User: The target is an ABM domain-containing protein from Actinomycetota, possibly just one domain of it. Its site combines two helical stretches, around Phe29 and Asn62, with neighbouring loops and the strand residue Phe6.

Target: MHAVVFQVDLKEGQEEKQVREELDQLIGFVETLPGFVRGTWVNDGRRGLSLVFFESEEAARNVAAGASMPPDSTVTLRSVDVYEVWGEAPR

Starting 90-residue minibinder: MELINSKTTSYEKDDEDFTVFLYVYKDDDGKYYLVIYKEDEDGNVYLVAVFEFDTLKTAKIIQRWHTYFPVAYANQGGDFYDPKKVKLLQ

Predicted starting complex, target first:
Amino acid sequence: MHAVVFQVDLKEGQEEKQVREELDQLIGFVETLPGFVRGTWVNDGRRGLSLVFFESEEAARNVAAGASMPPDSTVTLRSVDVYEVWGEAPR
Amino acid sequence: MELINSKTTSYEKDDEDFTVFLYVYKDDDGKYYLVIYKEDEDGNVYLVAVFEFDTLKTAKIIQRWHTYFPVAYANQGGDFYDPKKVKLLQ
């Protein structure tokens, strides 16, 4: 199992409602991706971080490869990184 | 089935370029479908995915997001499509 870790900054002047609406669309999209297991999206009001879990390294690396955000997105993509899952709880 | 909308994107994997076709269809029962194909450098076309939606809005949202994650289906598409038969889905 591998996680794709996305880090984003919220663009200045974005309303929370617009950010959350875009996030709902993105979650719906991510659920369609091959090998998707689950995801967690967190945000402190300025920065977002998500862990999106895939069944395989290949699925995770394919998602991360060339990933971008629309130019009119509410967020700026800072990084996309792939990690192997070494543990989780509850098991 | 009626073709409503189409988008095209591309990606590179293992030094090969692929073209990705994203088609939104409406069937006679009012359901919407996002159908995704890919084409390799040799012109071989593969069916990658089919999704069903209740609304056109959702189908278009999912279609658009696929253009920003172009490599996600690189290991999908087991069946060859005859290029001449691809027109039947348009």

How should I read the results?

Model: All structures and binding outcomes here are computed, and none has been measured. Each round mutates the binder and is compared with the running best, which only a predicted gain replaces.

User: What happens with F51L and L88I?

Model: Binder Phe51 rests against target Thr32, while Leu88 has no steady target contact. Predicted affinity rises, so both are kept. Leu51 still meets Thr32 and Ile88 makes no steady contact, leaving the gain unexplained.

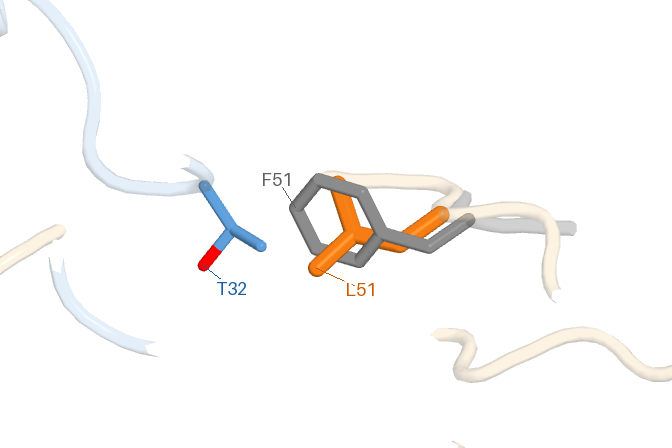
F51L beside target Thr32, with the old side chain gray, the new one orange and the target blue. Dashes in these pictures mark polar contacts in a single prediction; the text follows the consensus of the predictions, so the two can differ.

User: And I61V, I62V, R64L and P70W?

Model: The isoleucines touch target Gln25 and Phe29, respectively. Binder Arg64 meets target Pro70 and forms a salt bridge with Asp72, while the binder's own Pro70 grazes Ala65 and Gly66. The predicted loss is large. No reliable binding arrangement emerges, so the cause is unclear.

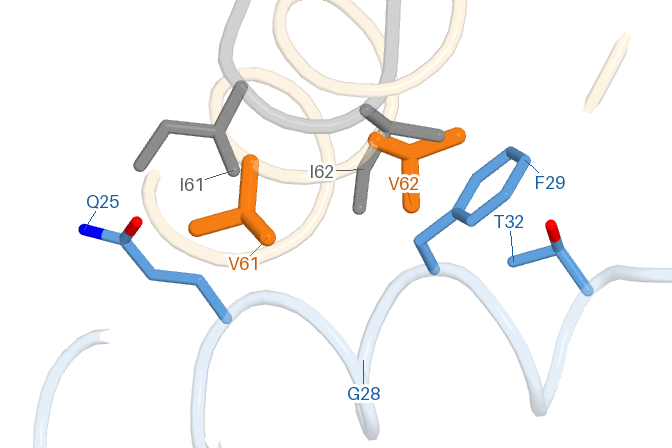
I62V and I61V near target Gln25, Gly28, Phe29 and Thr32.

User: What about I62H, R64K and V71G?

Model: Ile62 and Arg64 start with those same contacts, and Val71 lies against target Asn62 and Ala65. The trio is predicted to improve binding and becomes the running best. His62 touches target Phe29 and Thr32, Lys64 gives up the salt bridge, and Gly71 only skims the surface. Glycine may let the loop settle, since binder Pro70 now meets target Gly66, but no mutation is isolated.

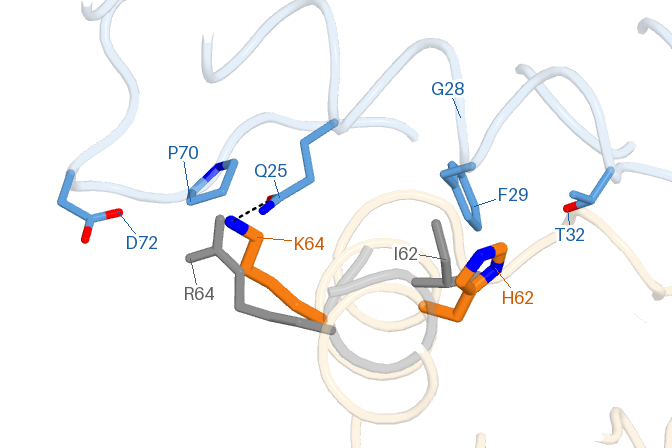
I62H and R64K with target Gln25, Phe29, Thr32, Pro70 and Asp72.

User: How do Y11W, H62N, G71H and Y73L fare?

Model: Binder Tyr11 touches target Ala65, His62 covers Phe29 and Thr32, Gly71 brushes Asn62, Val63 and Ala65, and Tyr73 meets Pro34. Predicted affinity falls sharply. His71 gains packing and Leu73 holds Pro34, but Trp11 disengages, the new asparagine barely reaches Phe29, and binder Lys13 loses its hydrogen bond to target Asn62. Those losses probably outweigh the gain.

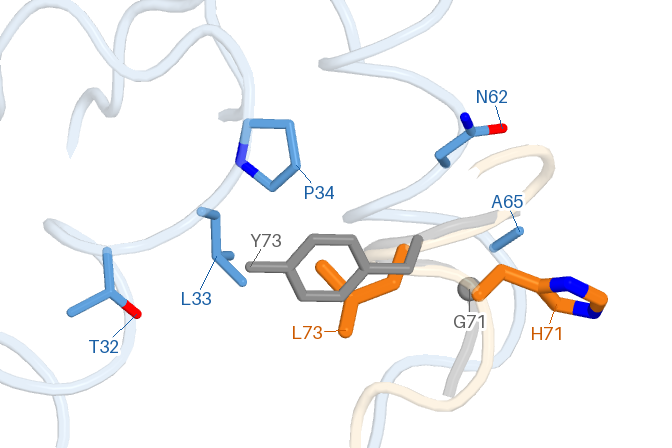
G71H and Y73L near target Leu33, Pro34, Asn62 and Ala65.

User: Next come W65M, A72K, Y73V and I88Q.

Model: Binder Trp65 spans target Glu22, Leu26, Phe29, Met69 and Pro70, and hydrogen-bonds to Gln25. Ala72 touches target Leu33, Tyr73 meets Pro34, and Ile88 now reaches Thr32. A large predicted loss follows. The model finds no dependable pose; removing tryptophan's broad ring is one plausible cause among four.

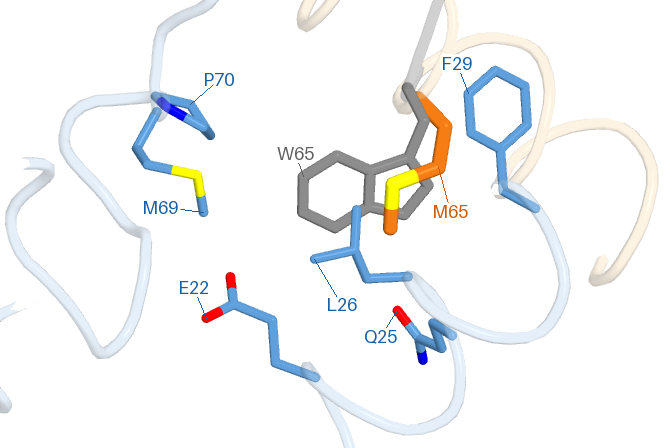
W65M amid target Glu22, Gln25, Leu26, Phe29, Met69 and Pro70.

User: What do W65Y, F69I, A72K and N75D do?

Model: Trp65 and Ala72 sit as before. Binder Phe69 nestles among target Phe6, Leu26, Phe29 and Ala67, and Asn75 grazes Asn62. This set is predicted to impair binding severely. The pose shifts: Tyr65 loses target Glu22 and Met69, Ile69 loses Phe6 and Ala67, Lys72 moves to Ala65, and Asp75 has no steady partner. The smaller side chains at 65 and 69 likely underfill this hydrophobic patch.

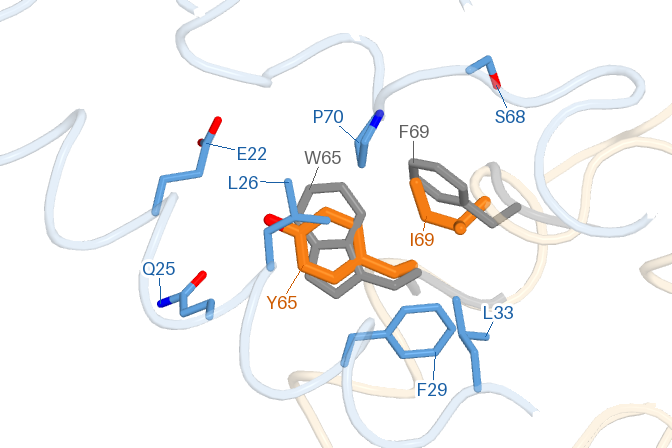
W65Y and F69I with target Glu22, Leu26, Phe29 and Pro70.

User: And H66L, N75D, Y81E and D82E?

Model: Binder His66 touches target Phe29, Asn75 brushes Asn62, and Tyr81 and Asp82 lack steady contacts. The result is a predicted gain, and all four carry forward. Leu66 keeps Phe29, plausibly a good match for a nonpolar side chain. Asp75 hydrogen-bonds to target Asn62 despite the like charge of nearby Glu58, and binder Gln90 bonds to the Gly28 backbone. The credit cannot be divided.

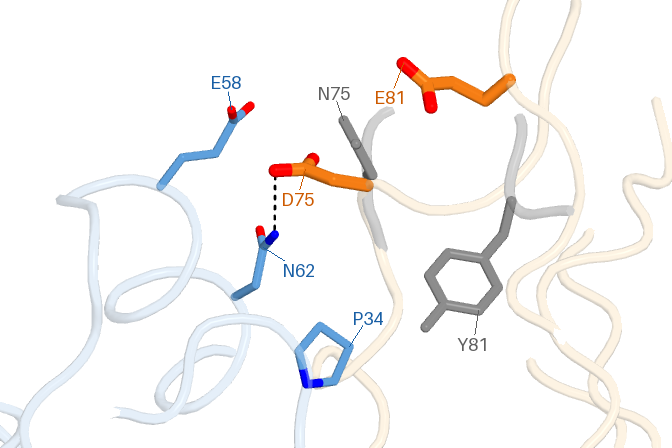
N75D and Y81E with target Pro34, Glu58 and Asn62.

User: What of D17T, T67S, G71S and Q76E?

Model: Binder Asp17 and Thr67 have no steady partners, Gly71 skims the target, and Gln76 rests on target Pro34. Predicted affinity is essentially unchanged, so the running best stays. Glu76 keeps Pro34, and Ser71 hydrogen-bonds to the backbone of target Asn62 and Ala65. Lost bonds from binder Lys64 and Trp65 to Gln25 may offset that.

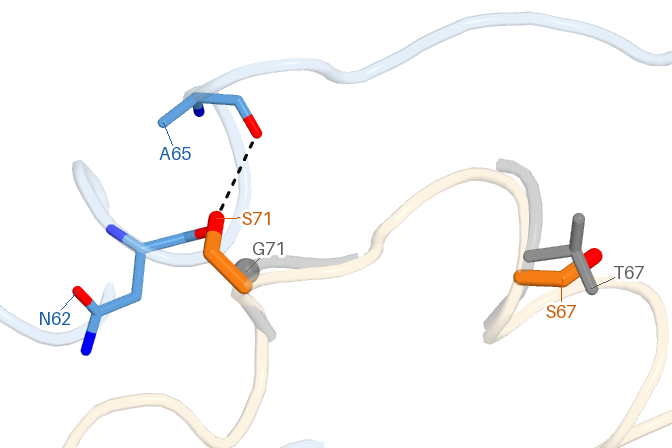
G71S and T67S with target Asn62 and Ala65.

User: How about H62R, A72D and Y73R?

Model: Binder His62 sits on target Phe29, Ala72 on Leu33, and Tyr73 on Leu33 and Pro34. Predicted affinity drops steeply. Arg62 retains Phe29, but Asp72 moves to target Pro34 and Asn62, and Arg73 only grazes Phe29 and Leu33. Charged groups probably suit this nonpolar surface poorly.

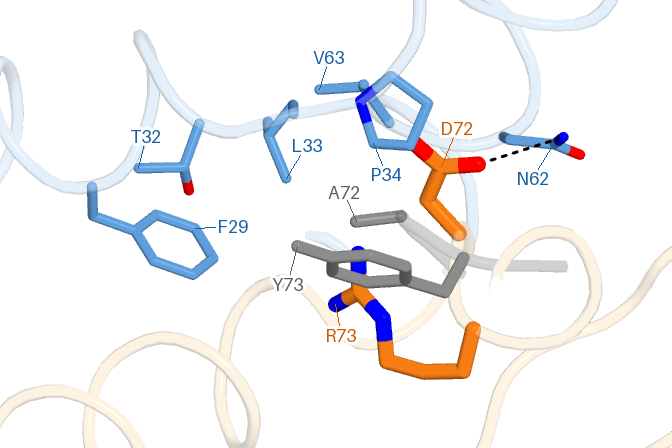
A72D and Y73R near target Phe29, Leu33, Pro34 and Asn62.

User: And Y11F with Y73L?

Model: Binder Tyr11 now only brushes target Ala65, while Tyr73 covers Leu33 and Pro34. The pair is predicted to impair binding. Phe11 stays marginal, Leu73 holds only Pro34, and binder Gln90 loses its bond to target Gly28. Leucine may be too small to bridge both neighbours.

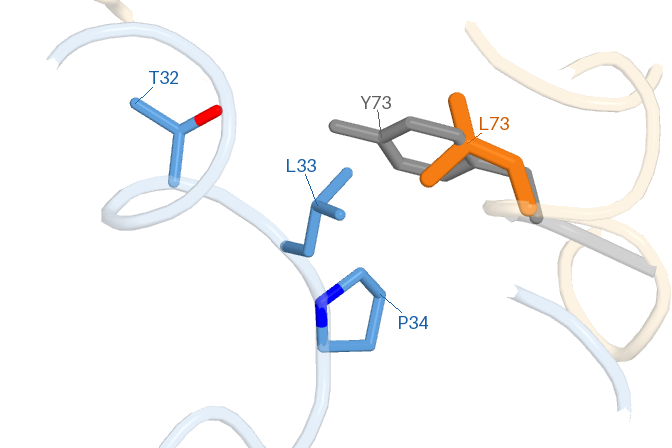
Y73L beside target Thr32, Leu33 and Pro34.

User: What follows from H62F and Y73H?

Model: Binder His62 touches target Phe29, and Tyr73 spans Leu33 and Pro34. This brings a predicted loss. Phe62 adds target Thr32, but His73 gives up Leu33, and binder Asp75 and Gln90 lose their hydrogen bonds. A smaller ring at 73 may cover too little, though Phe62 could share the blame.

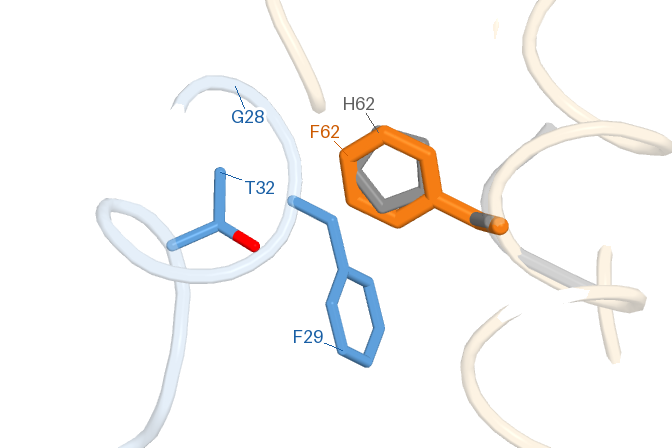
H62F near target Gly28, Phe29 and Thr32.

User: Now Y11K and A72G?

Model: Binder Tyr11 grazes target Ala65, and Ala72's methyl group meets Leu33. Predicted affinity falls a long way. Lys11 reaches target Gly66 and hydrogen-bonds to Ser68, but Gly72 barely meets Leu33, and binder Asp75 loses its bond to Asn62. Removing the methyl may loosen the loop.

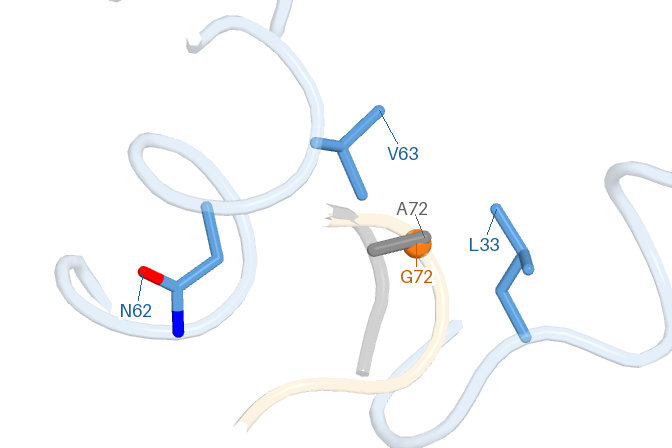
A72G with target Leu33, Asn62 and Val63.

User: What about H62Y, Y68F, F69W and I88V?

Model: Binder His62 touches target Phe29, Ile88 meets Thr32, and Phe69 occupies its hydrophobic patch. Tyr68 lies along target Ser68 through Pro71, with a backbone hydrogen bond to Ser68. Together they give a large predicted loss. Tyr62 bonds to target Gly28, Phe68 keeps most contacts, and Trp69 adds Val30, Leu33 and Val63. However, Val88 disengages, and binder Asp75 and Gln90 lose their bonds. The added bulk may displace the interface's edges.

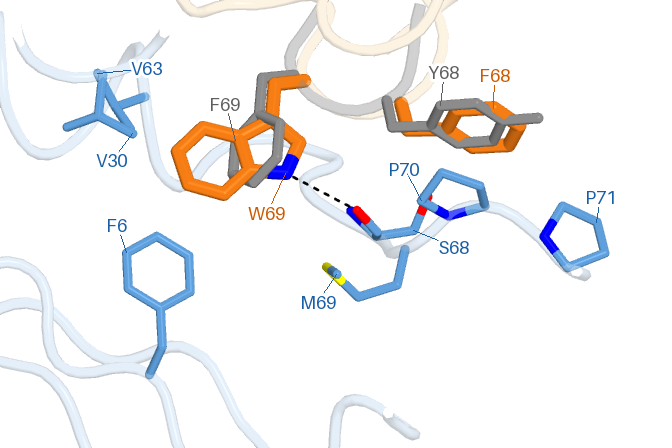
F69W and Y68F among target Phe6, Val30, Val63, Ser68 and Pro71.

User: And L66I, F69D, D75P and Q90M?

Model: Binder Leu66 touches target Phe29, and Phe69 meets Phe6, Leu26, Phe29 and Ala67. Asp75 and Gln90 hydrogen-bond to target Asn62 and Gly28, respectively. These mutations are predicted to impair binding greatly. Ile66 keeps Phe29, but Asp69 retains only Ala67, and both hydrogen bonds vanish. A carboxylate facing a hydrophobic patch is probably costly.

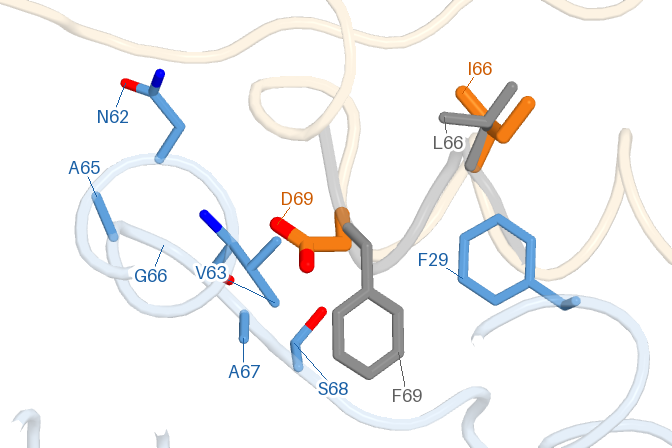
F69D and L66I near target Phe29, Val63 and Ala67.

User: What happens with Q76E and F80G?

Model: Binder Gln76 rests on target Pro34, and Phe80 has no steady contact. Predicted affinity rises, making this the running best. Glu76 keeps Pro34 and Gly80 gains no partner, so the contacts offer no explanation. Q76E also appeared in a neutral round, which hints at F80G without isolating it.

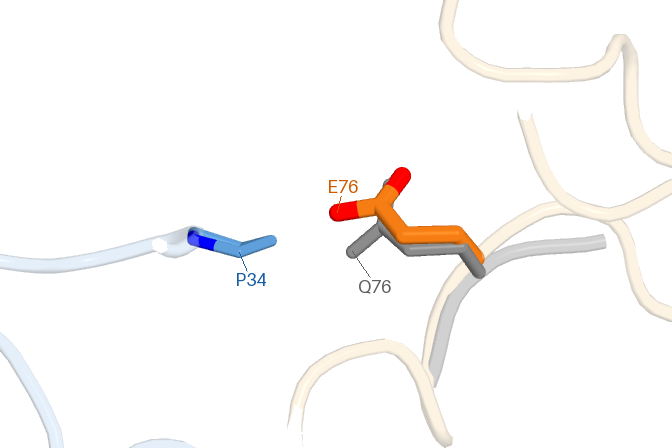
Q76E beside target Pro34.

User: And A72I with E76M?

Model: Binder Ala72 touches target Leu33, and Glu76 meets Pro34. The outcome is a predicted loss. Met76 keeps Pro34 and Ile72 adds Phe29 and Val63, but binder Phe69 loses target Leu26 and Phe29. The larger isoleucine seems to crowd out its aromatic neighbour.

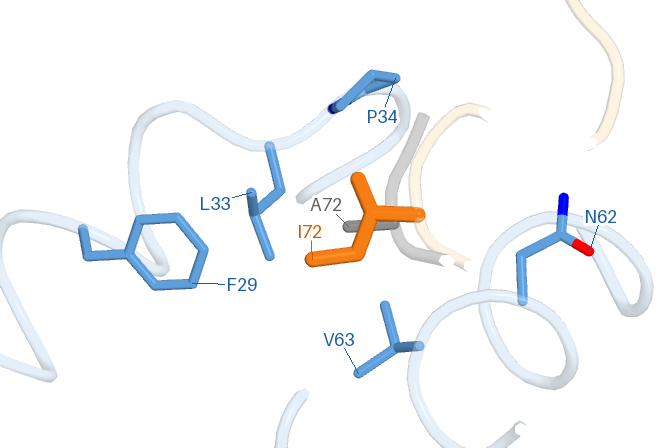
A72I among target Phe29, Leu33, Pro34 and Val63.

User: Which design is best overall, and what does this target want?

Model: The best comes from the Q76E and F80G round, with a confidently modelled interface and a large predicted gain over the start. It also carries F51L, L88I, I62H, R64K, V71G, H66L, N75D, Y81E and D82E.

Final binder: MELINSKTTSYEKDDEDFTVFLYVYKDDDGKYYLVIYKEDEDGNVYLVAVLEFDTLKTAKIHQKWLTYFPGAYADEGGDGEEPKKVKILQ

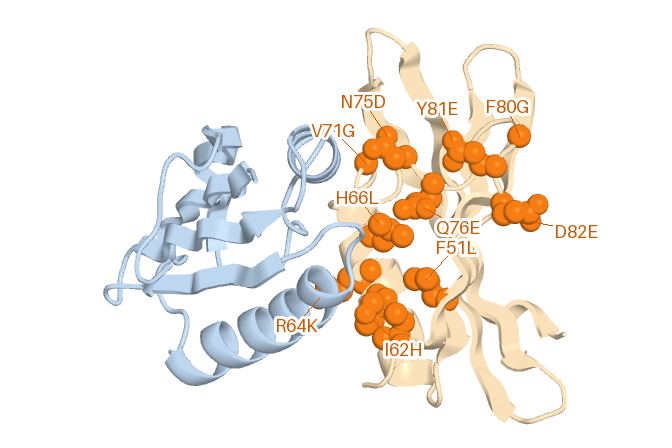
The final complex, with the target pale blue, the binder pale orange and side chains that differ from the start as orange spheres.

The predictions favor an aromatic core: binder Trp65 and Phe69 against target Leu26 and Phe29, Tyr68 along Ser68 through Pro71, and Tyr73 across Leu33 and Pro34. Binder His62 and Leu66 flank target Phe29, while Ala72 offers Leu33 a small nonpolar group. At the edges, they favor polar partners: binder Lys13 and Asp75 hydrogen-bond to target Asn62, Lys13 also pairs with Glu58, and Gln90 bonds to the Gly28 backbone.

They disfavor smaller side chains at binder positions 65, 69 and 73, charges at 69, 72 and 73, and extra bulk at 69 or 72 that gains contacts at its neighbours' expense. Because every round combines mutations, these preferences remain inferences.